Improving a minibinder against calmodulin

The target is calmodulin: MADQLTEEQIAEFKEAFSLFDKDGDGTITTKELGTVMRSLGQNPTEAELADMINEVDADGNGTIDFPEFLTMMARKMKDTDSEEEILEAFKVFDKDGNGFISAAELRHIMTNLGEKLTDEEVDEMIREADIDGDGQINYEEFVKMMMSK

The starting binder is: PRRGRRRAQRYWRLLPRSLREAMKEFRQIRIALSFLLFLFSRMGNEKMKKKILELMEETKKQMKETIKRVFLDDN

Structure prediction before any mutation:
């Protein structure tokens, strides 16, 4: 059931599992689950914590191990990849909400990443992304460039 | 055009790498919240399900603030 996940996605799930499994013994207990819930500002009862474990505890041992966690998450995860992050970045970069990133915005972004681009260099970046030749970068063009290898 | 294309491609590789690095800590939180959302959805606990959805929205707000700080704020 986890065979639709890349190695990188599995590593991300393992890191997330580690947020629960603080002692690293490979399982999530009601105690560990309760600790995470309280750090999120919630206060579940002991009965609620037991119910949470029982929803996924196939062998009845009172814990969730990583294979069980991974199997469950492979079925539920829709947006763990970079596309959601790219969308949020585009929304932030598109300051006036018109659906485009301008040359000025792109220059500003690159400057903050430590690259002071000349006017020619900014134009080169835009030409590489700008399929329709309007001198700006729309969402489809941005996603294509951000996900290109 | 060849020289400029190679330079543009280097810059276009920096941007997604920087975004991926800036978002790294949020991935773990998003996965943890998705796990909790799954559990409460299966339990039929609508109160906790709503609380988890609120936390997911707060996480997105923090992601946007981080993107603004890393990519747009004065350095």
């Amino acid at each position: 059931m986890a065979d639709q996940l890349t190695e990188e996605q599995i590593a991300e799930f393992k890191e997330a599992f580690s947020l629960f499994d603080k002692d690293g013994d490979g399982t999530i207990t009601t105690k560990e689950l309760g600790t995470v819930m309280r750090s999120l500002g919630q206060n579940p009862t002991e009965a609620e914590l037991a119910d949470m474990i029982n929803e996924v505890d196939a062998d009845g041992n009172g814990t969730i191990d990583f294979p069980e966690f991974l199997t469950m998450m492979a079925r539920k995860m829709k947006d763990t990849d970079s596309e959601e992050e790219i969308l949020e970045a585009f929304k932030v970069f598109d300051k006036d909400g018109n659906g485009f990133i301008s040359a000025a915005e792109l220059r500003h972004i690159m400057t903050n990443l430590g690259e002071k681009l000349t006017d020619e260099e900014v134009d080169e970046m835009i030409r590489e992304a700008d399929i329709d030749g309007d001198g700006q970068i729309n969402y489809e063009e941005f996603v294509k460039m951000m996900m290109s290898k | 055009p060849r020289r400029g294309r190679r330079r543009a491609q280097r810059y276009w590789r920096l941007l997604p790498r920087s975004l991926r690095e800036a978002m790294k800590e949020f991935r773990q939180i998003r996965i943890a919240l998705s796990f909790l959302l799954f559990l409460f959805s299966r339990m039929g606990n609508e109160k906790m399900k709503k609380k988890i959805l609120e936390l997911m929205e707060e996480t997105k707000k923090q992601m946007k603030e981080t993107i603004k700080r890393v990519f747009l704020d004065d350095n």

All structures and binding outcomes here are computed predictions, and none has been measured in an experiment.

The first mutant, Q28Y, is predicted to bind about as well as the starting binder. The glutamine forms a hydrogen bond to target E15, whereas the tyrosine rests against target E12 and E15. The added surface may just offset the lost bond. The starting binder remains the reference, the best design so far, on which each mutant is built.

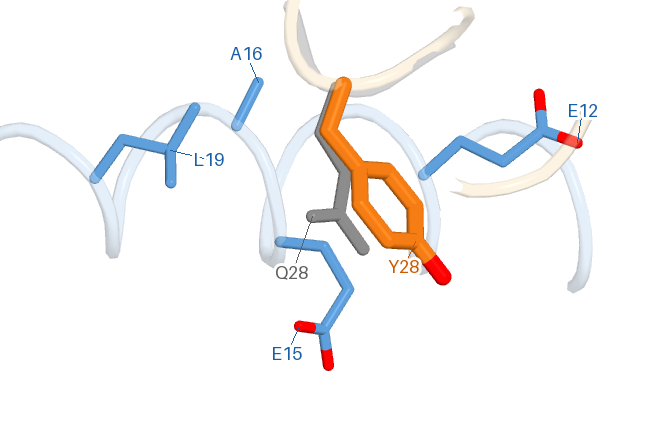
Q28Y beside target E12, E15, A16 and L19, with the old side chain gray, the new one orange and target residues blue. These views use one predicted model apiece and draw its polar contacts as dashes; some don't hold up in repeat predictions, and the text doesn't count them.

K64R, in the binder's second helix, is predicted to improve binding. Arginine keeps the lysine's salt bridge to target E88 and its contact with V92, and also lies along target E88 and K91. Its broader tip may fit well enough to outweigh the like charge of K91. This mutant becomes the reference.

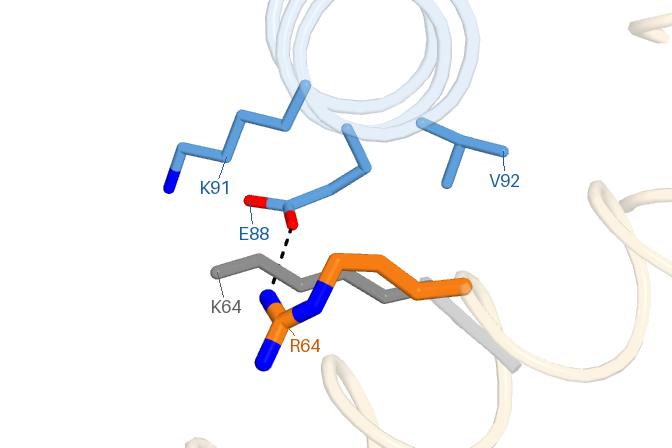
K64R with target E88, K91 and V92.

A32P leaves predicted binding essentially unchanged. Alanine touches target F20, and proline reaches A16 and L19 as well. Proline usually strains a helix, which may cancel any benefit here in the middle of the first one. The mutation is not kept.

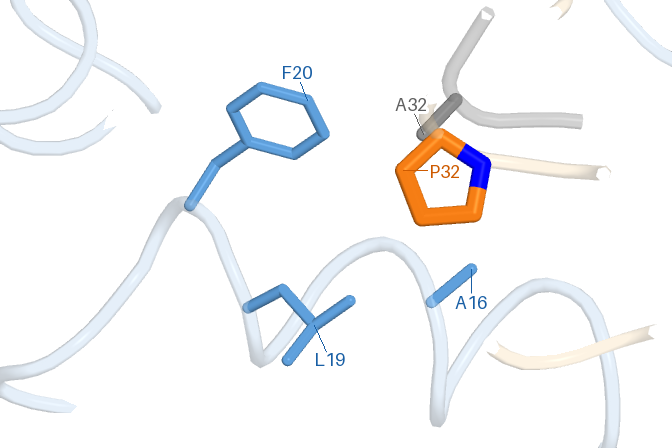
A32P with target A16, L19 and F20.

Together, G4P, F38I and F40L are expected to enhance affinity. P4, in the binder's opening loop, makes no lasting contact. I38 keeps target M72 and K76 while exchanging V56 for M73, and L40 keeps target M52 but leaves M37. Binder F35 and L39 newly reach target I28 and L33, respectively, so smaller neighbors may let the helix settle deeper. No single mutation can be credited, and all three enter the reference.

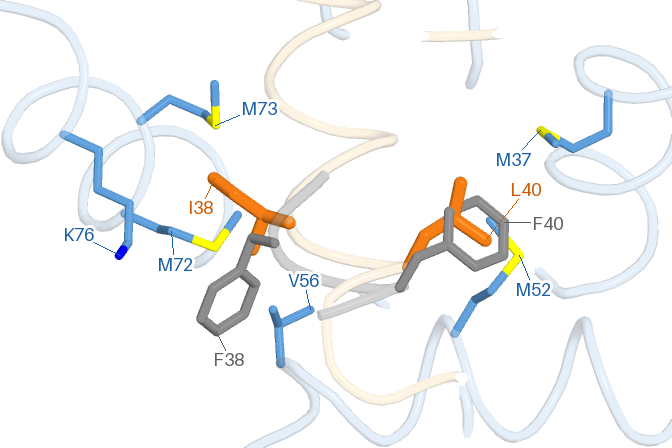
F38I and F40L among target M37, M52, V56, M72, M73 and K76.

The mutant with A8G, M43I and I67R is predicted to bind far more weakly. G8 only grazes target E124 and M125, which the alanine rested against, and I43 trades target E48 for D51. R67 loses the isoleucine's contacts with target A89 and F93. A charge in that hydrophobic patch is a plausible cause, though the other mutations may contribute. The reference stands.

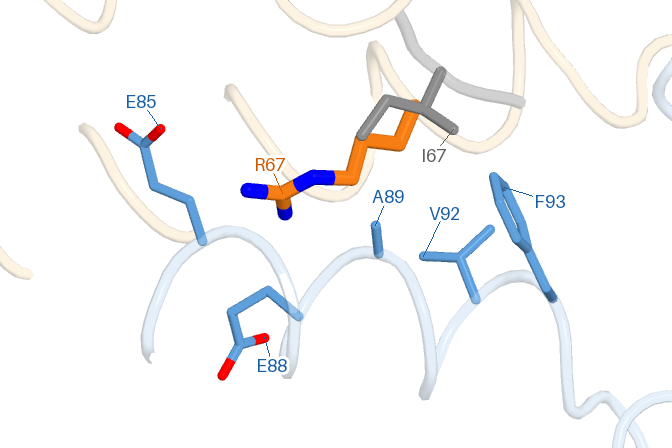
I67R with target E85, E88, A89, V92 and F93.

R27I is predicted to impair binding and is dropped. The arginine forms salt bridges with target E12, D81 and E85, while isoleucine merely touches E12. This acidic cluster appears to need a positive partner.

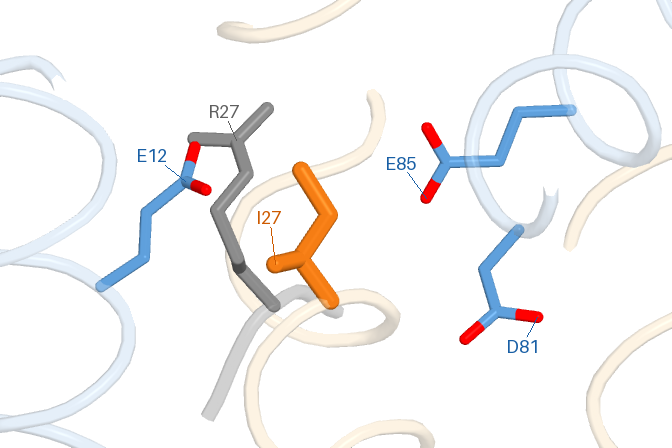
R27I with target E12, D81 and E85.

Combining R10F, K60R and L72I gives a better predicted binder. F10 gives up a salt bridge to target E115, while R60 gains one to target E84. I72 loses target V92 and K95 but keeps F93, and its backbone now hydrogen-bonds to N112 as well as H108. The new polar contacts may explain the gain, but the mutations are not tested separately. This mutant is the new reference.

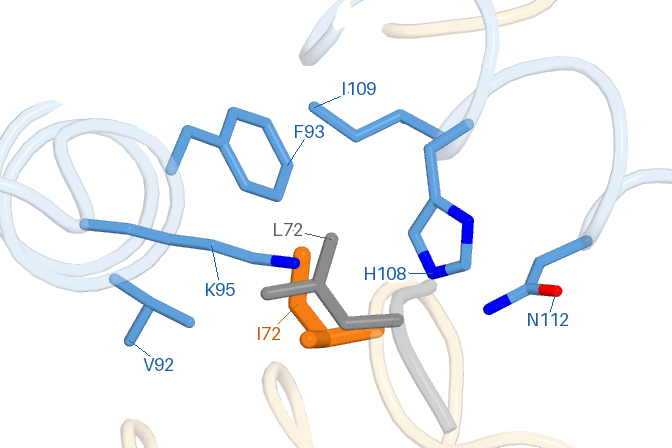
L72I with target V92, F93, K95, H108, I109 and N112.

With P16L, predicted affinity stays about level. Either side chain touches only target M146, so the larger leucine seems to find nothing more to hold. The reference keeps its proline.

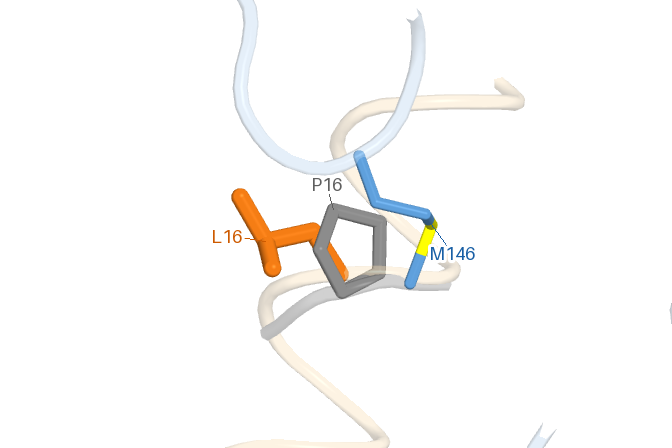
P16L beside target M146.

The mutant carrying K24R, Q28I and D74P is expected to be a weaker binder and is set aside. R24 gains a salt bridge to target E15, I28 trades target L19 for E12, and P74 settles against target N112. Meanwhile, binder R20 loses its bonds to target E12 and S82, which may outweigh those gains.

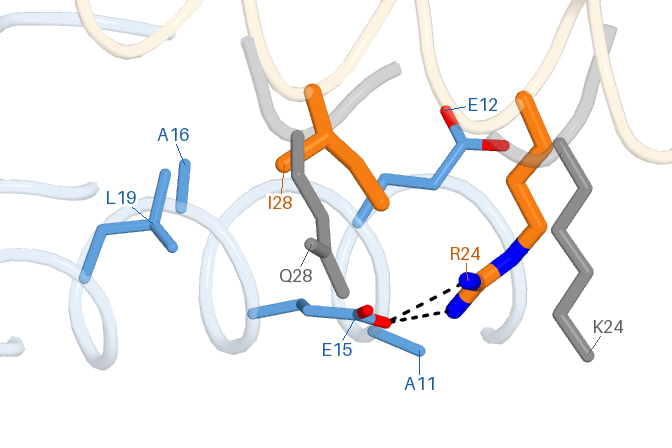
Q28I and K24R with target A11, E12, E15, A16 and L19.

R30L, S34R and R60K together are predicted to impair binding severely. R30 forms salt bridges with target D81, E84 and E85, whereas leucine has no stable partner. R34 picks up D81, and K60 retains the bridge to E84. The loss of the R30 network is the likeliest cause, with a nearby arginine apparently unable to replace it. None of the three is kept.

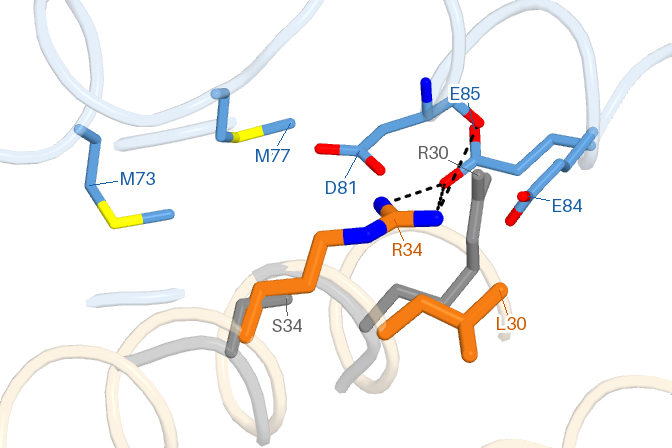
R30L and S34R with target M73, M77, D81, E84 and E85.

R5Q, L15H and K51R make a much poorer predicted binder, which is discarded. Q5 loses the salt bridges to target E120 and E124, H15 leaves the hydrophobic patch of target F93, M110 and M146, and R51 still touches target Q42. The whole binder shifts, perhaps because both a charged and a hydrophobic anchor are gone.

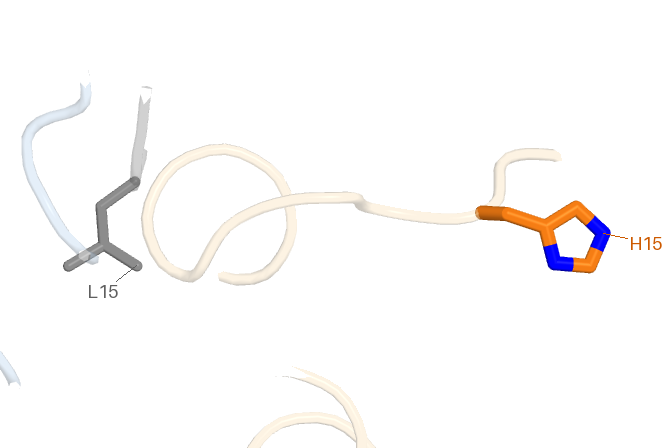
L15H, with the old binder laid onto the new pose and no target residue near enough to draw.

M63R is expected to reduce affinity. Methionine lies against target E85, whereas arginine forms a salt bridge with E84. Binder R30 loses its bonds to target E85 and the D81 backbone, suggesting that the added arginine disturbs an acidic patch that is already well served. The methionine stays.

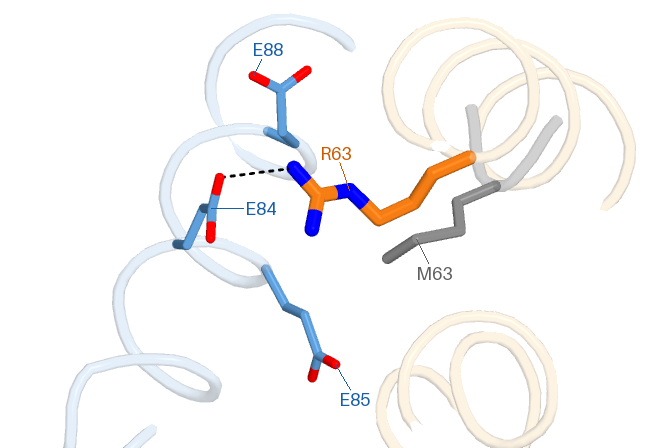
M63R with target E84, E85 and E88.

The L39H mutant is predicted to bind more weakly. Leucine sits among target L33, M52 and V56. Histidine hydrogen-bonds to the M52 backbone and touches M72, but loses L33 and V56. A polar ring probably suits this greasy pocket poorly, and the reference is unchanged.

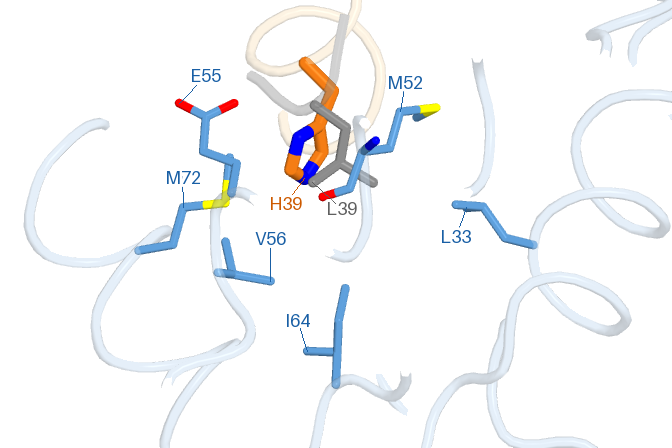
L39H among target L33, M52, E55, V56, I64 and M72.

A8V, R27K and M48V are expected to reduce affinity sharply and are not adopted. V8 touches the same target residues as alanine. K27 keeps the salt bridge to target E12 but not to E85, and V48 keeps target Q42 but loses M37 and P44. Shorter reach at 27 and 48 may be costly, as may crowding at 8, but their shares cannot be separated.

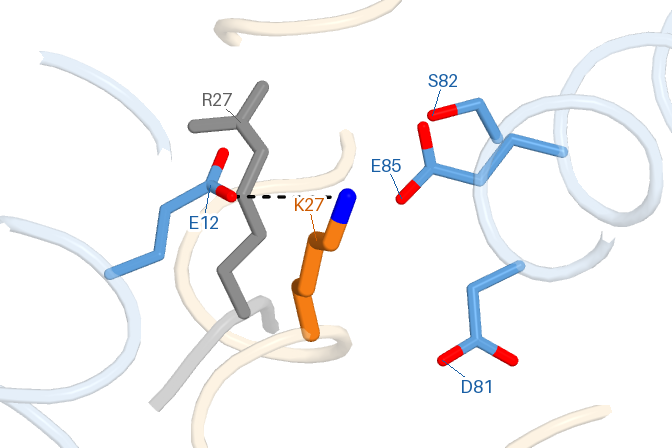
R27K with target E12, D81, S82 and E85.

R5N alone yields a far poorer predicted binder. Asparagine touches target E124 but cannot replace the arginine's salt bridges to E120 and E124, and binder Y11 loses its hydrogen bond to target E121. As the earlier R5Q mutant also suggests, this loop seems to depend on a long, positive side chain. R5 is retained.

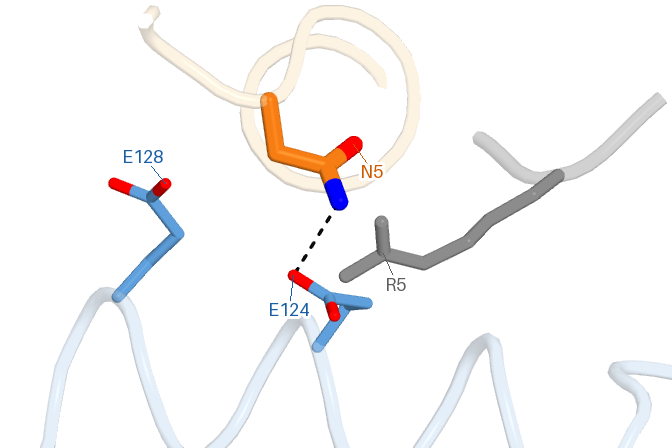
R5N near target E124 and E128, with the old binder laid onto the new pose.

The mutant with R3S, A8G and P16I is predicted to bind much more weakly. S3 loses the arginine's bonds to target E121 and the K116 backbone, G8 again makes only glancing contact, and I16 adds target M145. Binder W12 and L15 both lose target M146, so the start of the helix may be seated less well. The reference stays as it is.

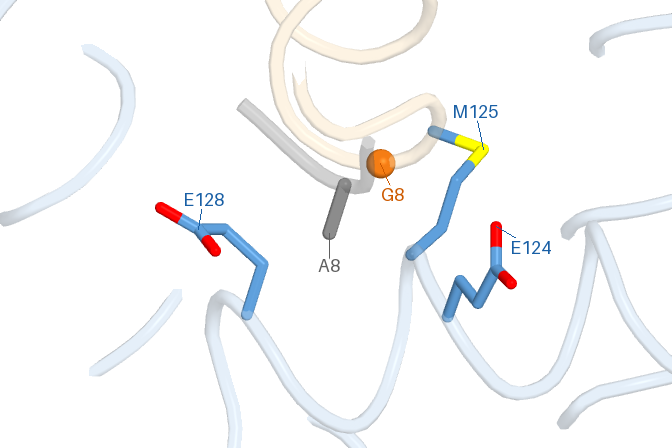
A8G with target E124, M125 and E128.

R3N, R20D and M63R are jointly predicted to impair binding and are not carried forward. N3 loses the bonds to target K116 and E121. D20 gives up target E12 and S82 and brings a negative charge near target E8, which is probably repulsive. R63 again pairs with target E84. Since M63R is unfavorable by itself, the cost of the other two is uncertain.

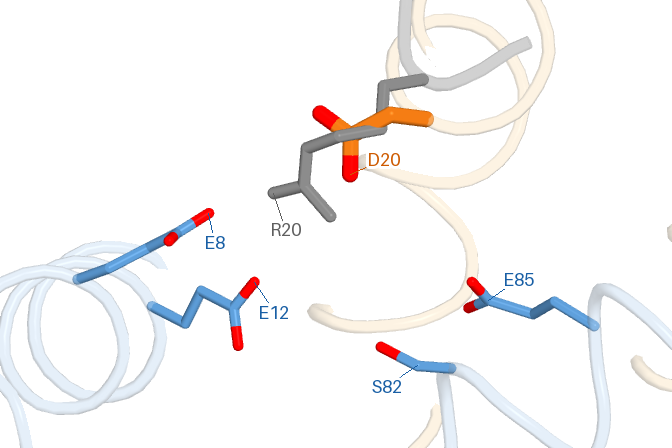
R20D with target E8, E12, S82 and E85.

With P16F, F35N and K51N, the design is expected to be a weaker binder. F35 fills a pocket of target F20, I28, I64, F69, M72 and M73. In a shifted pose, N35 instead meets target L40 and the M73 backbone, N51 moves from target Q42 to E12, and F16 adds target S82. Removing the aromatic anchor plausibly drives the rearrangement, and the reference is kept.

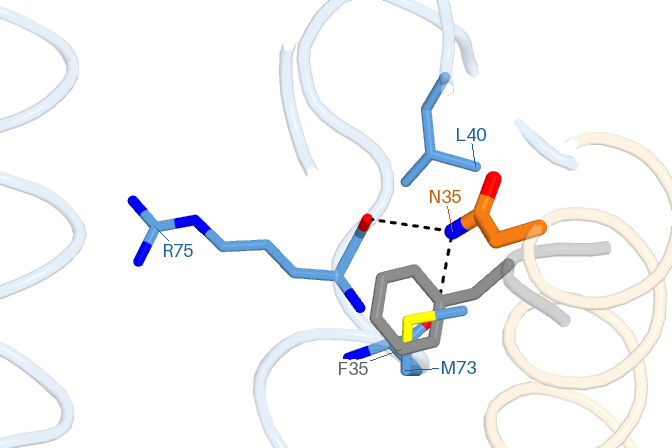
F35N near target L40, M73 and R75, with the old binder laid onto the new pose.

The best design overall carries G4P, R10F, F38I, F40L, K60R, K64R and L72I. It has a confidently modelled interface and is predicted to bind far more tightly than the starting binder.

Its sequence is: PRRPRRRAQFYWRLLPRSLREAMKEFRQIRIALSFLLILLSRMGNEKMKKKILELMEETRKQMRETIKRVFIDDN

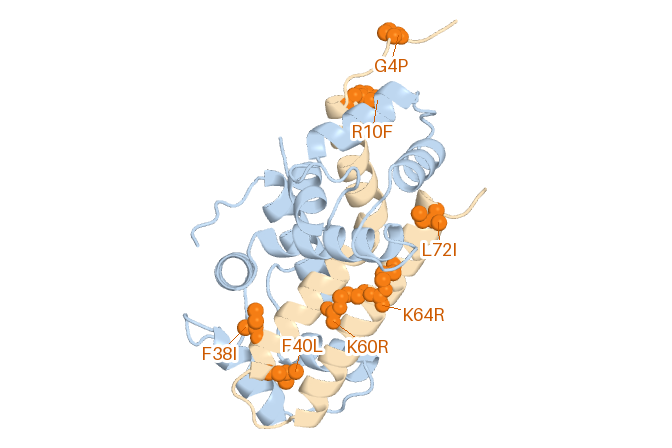
The final complex, with calmodulin pale blue, the binder pale orange and side chains that differ from the start as orange spheres.

The predictions favor a binder that fills the hydrophobic surfaces of both calmodulin lobes. Binder Y11, W12, L15, L19, I67 and F71 cover the C-terminal lobe around target F93, M110, M125 and M146, while binder I31, F35 and L39 occupy the N-terminal lobe. Aromatic or aliphatic side chains suit these sites, although several are never varied. The best design also keeps a small alanine at 8 and has medium-sized aliphatic residues at 38, 40 and 72.

Around this core, the predictions favor arginines that reach acidic target residues. The clearest evidence is for binder R5, R27 and R64, with support from combined mutants for R3, R20, R30 and R60. Binder positions 16, 28 and 32 tolerate some change without predicted gain. The changes to avoid are polar or charged side chains in the hydrophobic pockets, removal of arginines that bridge several acidic partners, and extra positive charge where it disrupts existing salt bridges, as it appears to at binder position 63.